# Mutating a minibinder against beta-phosphoglucomutase

The target was beta-phosphoglucomutase from Streptomycetaceae.

Target sequence: MNDRSDAMPVPVLRNLRAVVFDTDGVITDSARVHAAAWKTAFDSYLAEHPPPAPEQRRPFDVRDDYLRHVDGRSRLDGAAAFLASRGLHPPPETVRAVAEAKEELFSARLREQGMDAYPGTVRLVHALRRAGIRCAAASASRHARELLDRAAVLGLFDVLVDGVEAARLGLPGKPRPDLFLDAARRLGVPAGRAAVVEDAVAGVEAGRNGGFALVVGVAREPGPEAGQRLLRHGADIVVRDLAELLA

Starting binder: IDLIRDEDDDYWRLVFESDDDDDDHSVEVRPRDDNSEYFLEFIREAFDDEGEDSEALDSFVEYVKGRRR

All structures and binding outcomes here were predicted, with no affinity measurements behind them.

## F to Y at position 16, H to V at position 25

In the binder's sheet, F16 packed against target V10 and P11, and H25 hydrogen-bonded to the backbone of target L246. Predicted binding was reduced. Y16 kept only V10, and V25, whose side chain cannot hydrogen-bond, grazed target E244 and L246. Either loss could have mattered.

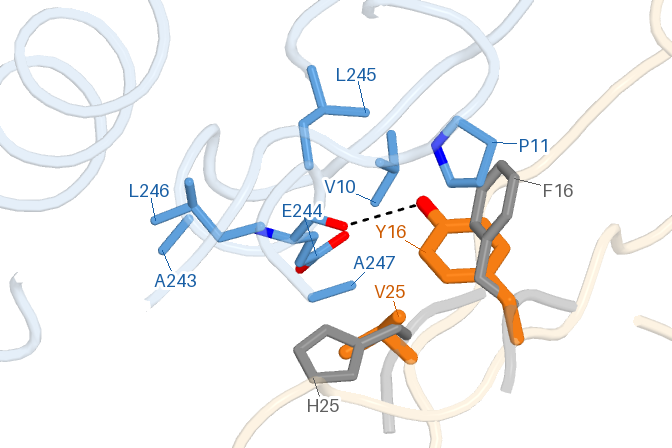
Positions 16 (F to Y) and 25 (H to V) near target V10, P11 and L246, with old side chains gray, new ones orange and target residues blue. Throughout, dashed lines are the polar contacts of just the one model drawn; only those that persist from model to model count as bonds in the text.

## D to E at position 34, F to Y at position 42

Binder loop residue D34 lay against target R208, while F42, in the first helix, rested on target P11 and V12. The pair was predicted to impair binding severely, and no reliable pose emerged. A hydroxyl may suit that nonpolar patch poorly, but the longer acid could also have been responsible.

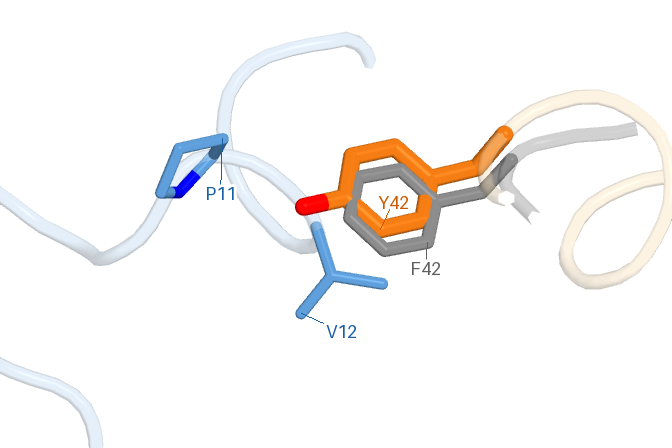
F to Y at position 42, with target P11 and V12.

## E to R at position 28, D to E at position 34

E28, in the binder's third strand, paired backbone to backbone with target V238, and D34 touched target R208. Predicted binding fell sharply, again without a dependable pose. E34 was common to this variant and the last, making it a suspect, though it was never tested alone.

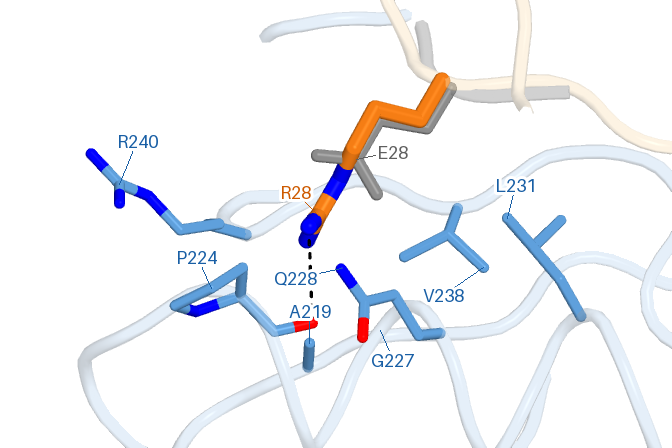
E to R at position 28, with target L231, V238 and R240.

## R to D at position 30, R to A at position 32

Both arginines sat in the loop after the third strand. R30 packed on target L231, and R32 hydrogen-bonded to the backbone of target L231 and R232. This variant was predicted to diminish binding greatly, and its placement was uncertain. Neither short replacement could plausibly match arginine's reach.

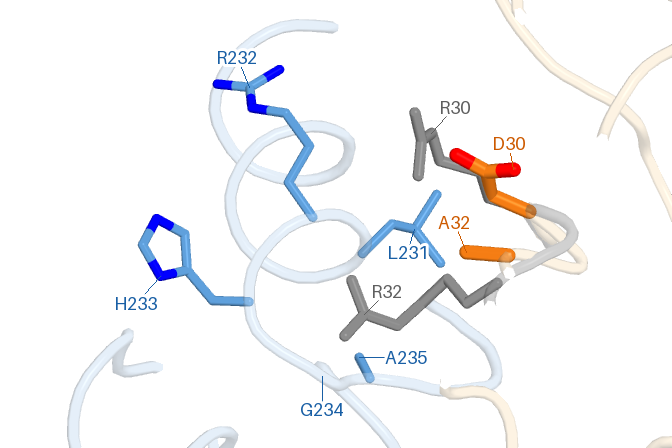
R to D at position 30 and R to A at position 32, with target L231 and R232.

## R to Y at position 32, S to N at position 36

R32 held the target backbone at L231 and R232. S36, at the start of the first helix, hydrogen-bonded to target D236 and the backbone of A213. Predicted binding was reduced. Y32 found no stable partner, and N36 bonded to D236 but left A213. Binder R30 gained a backbone bond to D236 while N35 lost its bond there, so the new contacts apparently failed to cover the losses.

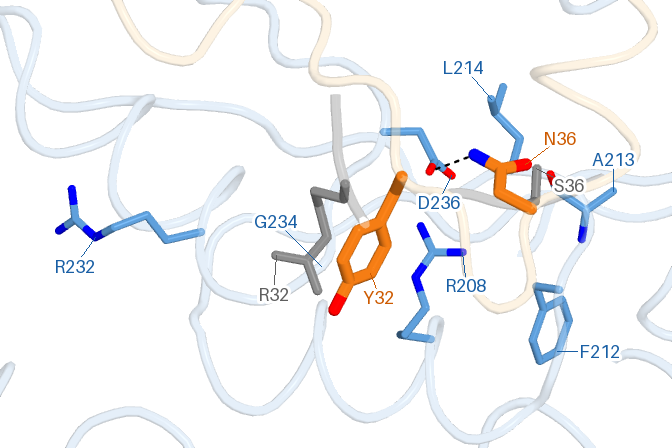
R to Y at position 32 and S to N at position 36, with target A213, R232 and D236.

## R to T at position 32

This mutation replaced only the arginine that bonded to the backbone of target L231 and R232. Predicted binding dropped steeply, with no trustworthy pose. The arginine itself therefore mattered, probably because its long side chain can donate hydrogen bonds to carbonyls beyond threonine's reach.

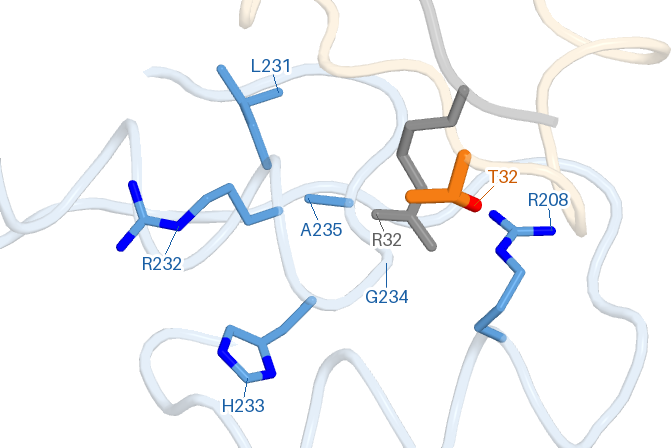
R to T at position 32, laid onto the incumbent's pose, with target L231 and R232.

## D to S at position 33

Binder loop residue D33 had no lasting contact with the target. Predicted binding was improved, and this variant replaced the starting design as the incumbent. S33 made no steady contact either, but neighboring R32 now packed on target R232. Removing a charge may have let the loop settle differently.

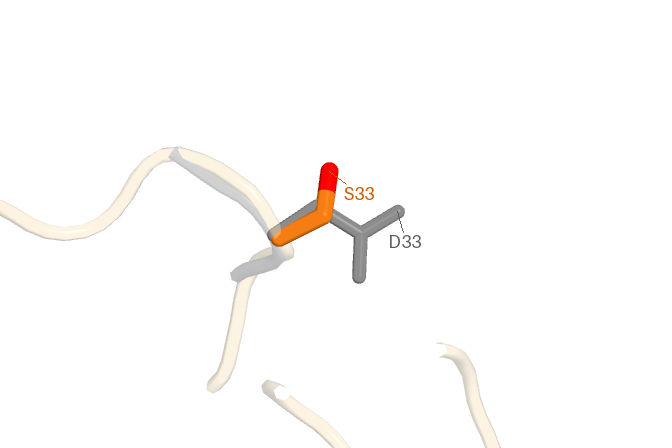
D to S at position 33, with no target residue near enough to draw.

## D to R at position 34

The incumbent's D34 lay against target R208. Reversing its charge was predicted to impair binding heavily. R34 still touched R208, bonded to it through its own backbone and added a hydrogen bond to target N209, but binder Y38 lost target V12 and N15. A positive charge beside R208 may have been unfavorable despite the extra bonds.

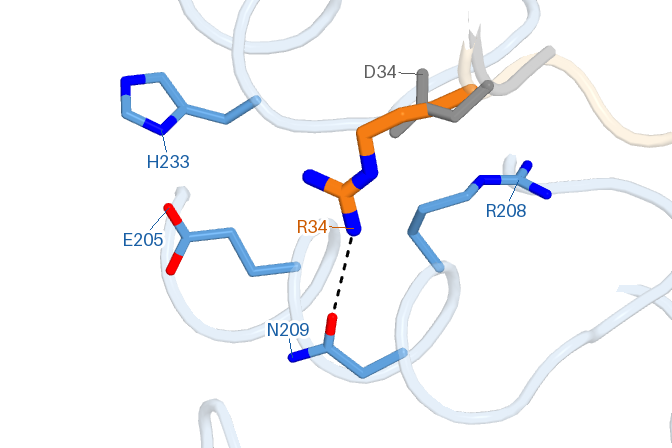
D to R at position 34, with target R208 and N209.

## Y to F at position 11, V to L at position 29

Binder Y11, in the second strand, packed on target Q228, and V29, in the third, on target I237. Predicted binding was much reduced. F11 touched Q228 and L231, and L29 kept I237, but the pose moved, taking binder F16 off target V10 and P11, and R30 off L231. The missing hydroxyl may have mattered, though neither mutation was isolated.

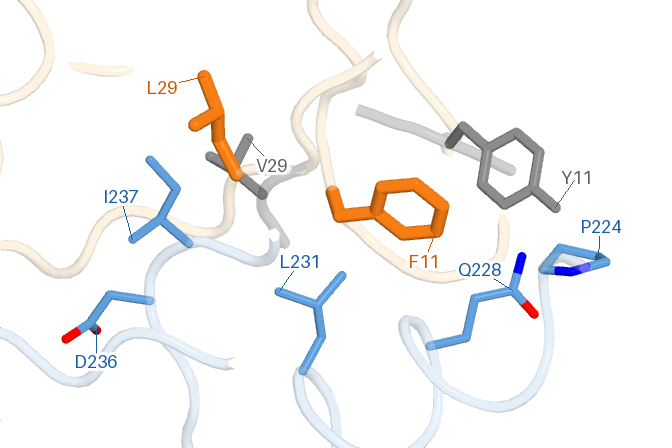
Y to F at position 11 and V to L at position 29, with target Q228, L231 and I237.

## E to Y at position 28, F to H at position 42

E28 paired with the backbone of target V238, and F42 covered target P11 and V12. Together the mutations were predicted to diminish binding greatly. Y28 preserved the strand pairing, whereas H42 left the nonpolar patch for target N15. That made the more polar histidine the likelier cause.

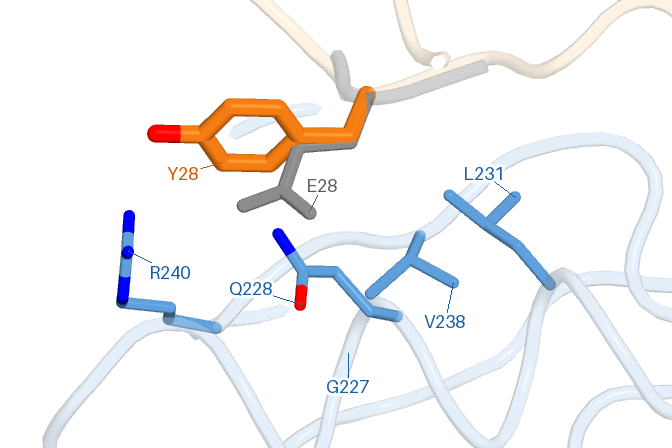
E to Y at position 28, with target L231 and V238.

## N to Y at position 35, S to V at position 36

Where the binder's loop entered its helix, N35 hydrogen-bonded to target D236, and S36 to D236 and the backbone of A213. A large reduction in predicted binding followed. The pose shifted, with Y35 packing on target V12, L16 and L214 and bonding to the V12 backbone, while V36 lost steady contact. The new packing seemingly could not replace the polar anchors.

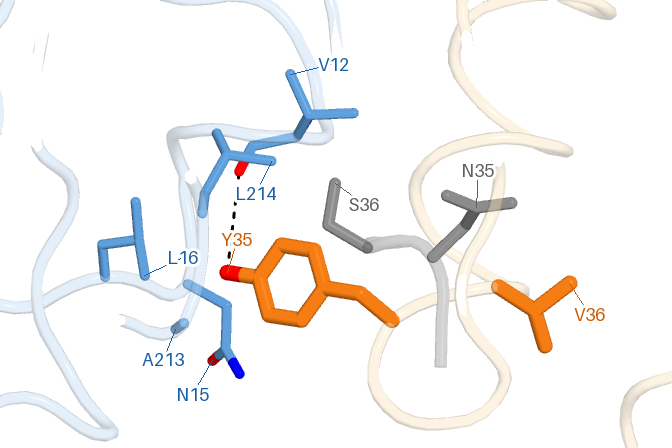
N to Y at position 35 and S to V at position 36, with the old binder laid onto the new pose beside target V12, L16 and L214.

## E to Y at position 28, V to L at position 29

In the incumbent, E28 offered only its backbone pairing with target V238, and V29 touched target I237. This combination was predicted to boost binding and became the incumbent.

In a shifted pose, Y28 kept the pairing and packed on target P224, L231 and V238, while L29 stayed on I237. Binder R30 gained a backbone bond to target D236, although F16 left target V10 and P11. The ring probably helped by covering nonpolar surface. Each mutation had fared badly with a different partner, so neither could take sole credit.

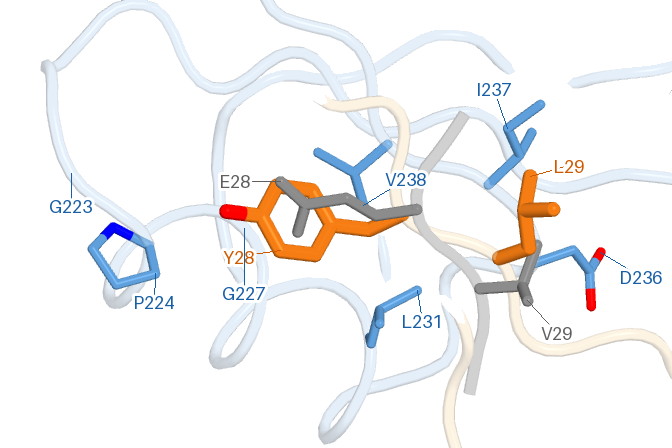
E to Y at position 28 and V to L at position 29, with target P224, L231, I237 and V238.

## I to W at position 43, G to R at position 66

Neither I43, in the binder's first helix, nor G66, in its second, touched the target consistently. Predicted binding was greatly reduced, and no convincing pose was found. Contacts did not explain this, though the larger side chains may have disturbed the binder's fold.

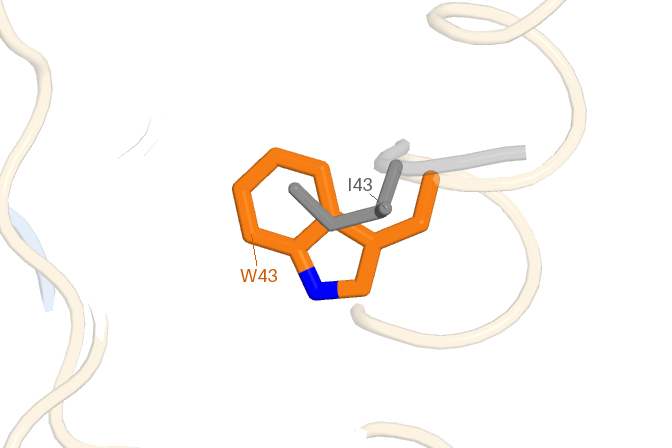
I to W at position 43, with no target residue near enough to draw.

## D to E at position 20, V to I at position 27

Loop residue D20 had no steady target partner, and V27, in the third strand, packed on target I237 and V239. Predicted binding improved, making this the incumbent. I27 kept that packing and reached target E244, as did binder F16, while E20 remained unengaged. The extra carbon at position 27 may have filled the site better, though E20 could have contributed indirectly.

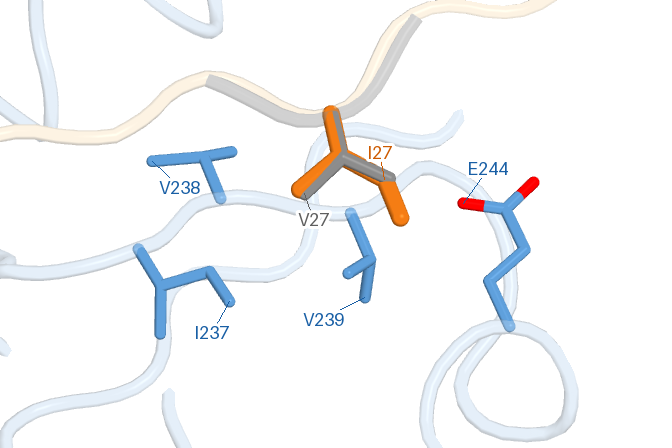
V to I at position 27, with target I237, V239 and E244.

## S to V at position 26, F to H at position 42

Strand residue S26 only brushed target V238 and E244, while F42 now packed on target V10, P11 and I237. The variant was predicted to impair binding strongly. V26 remained marginal, and H42 touched P11 and V12 but lost V10 and I237. Binder E41 also lost its salt bridge to target R14, although E20 gained one to R123. Histidine again looked a poor substitute on this nonpolar surface.

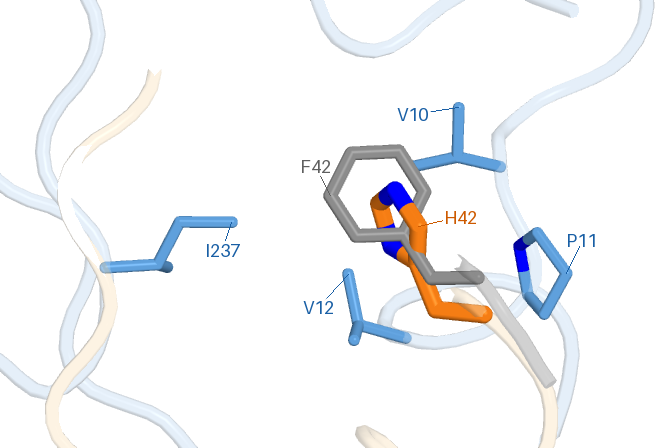
F to H at position 42, with target V10, P11, V12 and I237.

## D to E at position 9, I to W at position 43

Loop residue D9 and helix residue I43 both lacked stable target contacts. Predicted binding declined markedly. E9 formed a salt bridge with target R232, and W43 stayed off the target. However, binder I27 and F42 lost target I237, and E41 lost R14. The bulky tryptophan may have displaced its neighbors, though it was never tried alone.

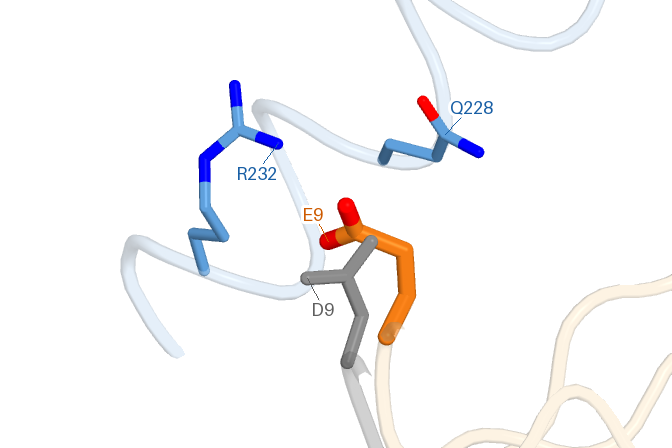
D to E at position 9, with target Q228 and R232.

## The final design and what this target wants

The best design carried D to E at position 20, V to I at 27, E to Y at 28, V to L at 29 and D to S at 33. Its predicted binding was greatly improved over the start, with a confidently modelled interface.

Final binder: IDLIRDEDDDYWRLVFESDEDDDDHSIYLRPRSDNSEYFLEFIREAFDDEGEDSEALDSFVEYVKGRRR

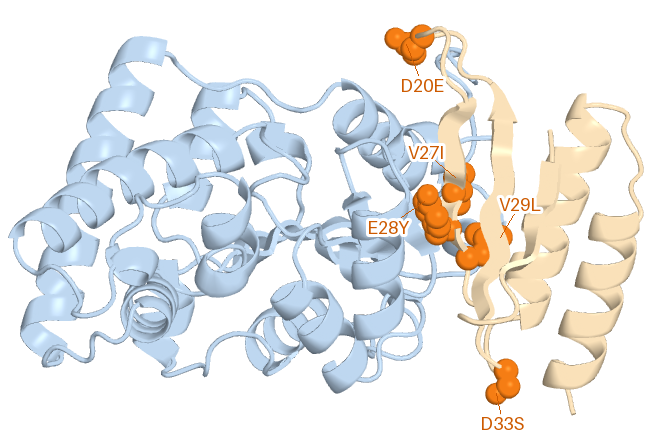
The final complex, with the target pale blue, the binder pale orange and the mutated side chains as orange spheres.

The predictions favored a binder strand paired with target V238, with aliphatic I27 and L29 against target I237 and aromatic Y28 over target P224 and L231. Nearby, binder Y11 hydrogen-bonded to target Q228.

In the loop, they favored arginine at 30 and 32. R30 engaged target L231 and D236, and R32 ended up bonding to the A213 backbone and forming a salt bridge with D236. The best design also had serine at 33, aspartate at 34 and small polar residues at 35 and 36.

On the helix, they favored aromatic Y38, F39 and F42 across the largely nonpolar surface of target V10, P11, V12, L214 and I237, with acidic E41 and E45 facing target R14.

The clearest things to avoid were threonine at 32 and arginine at 34, each predicted to impair binding severely on its own. Variants with glutamate at 34, tyrosine or histidine at 42, or tryptophan at 43 also did consistently poorly, though always alongside another mutation.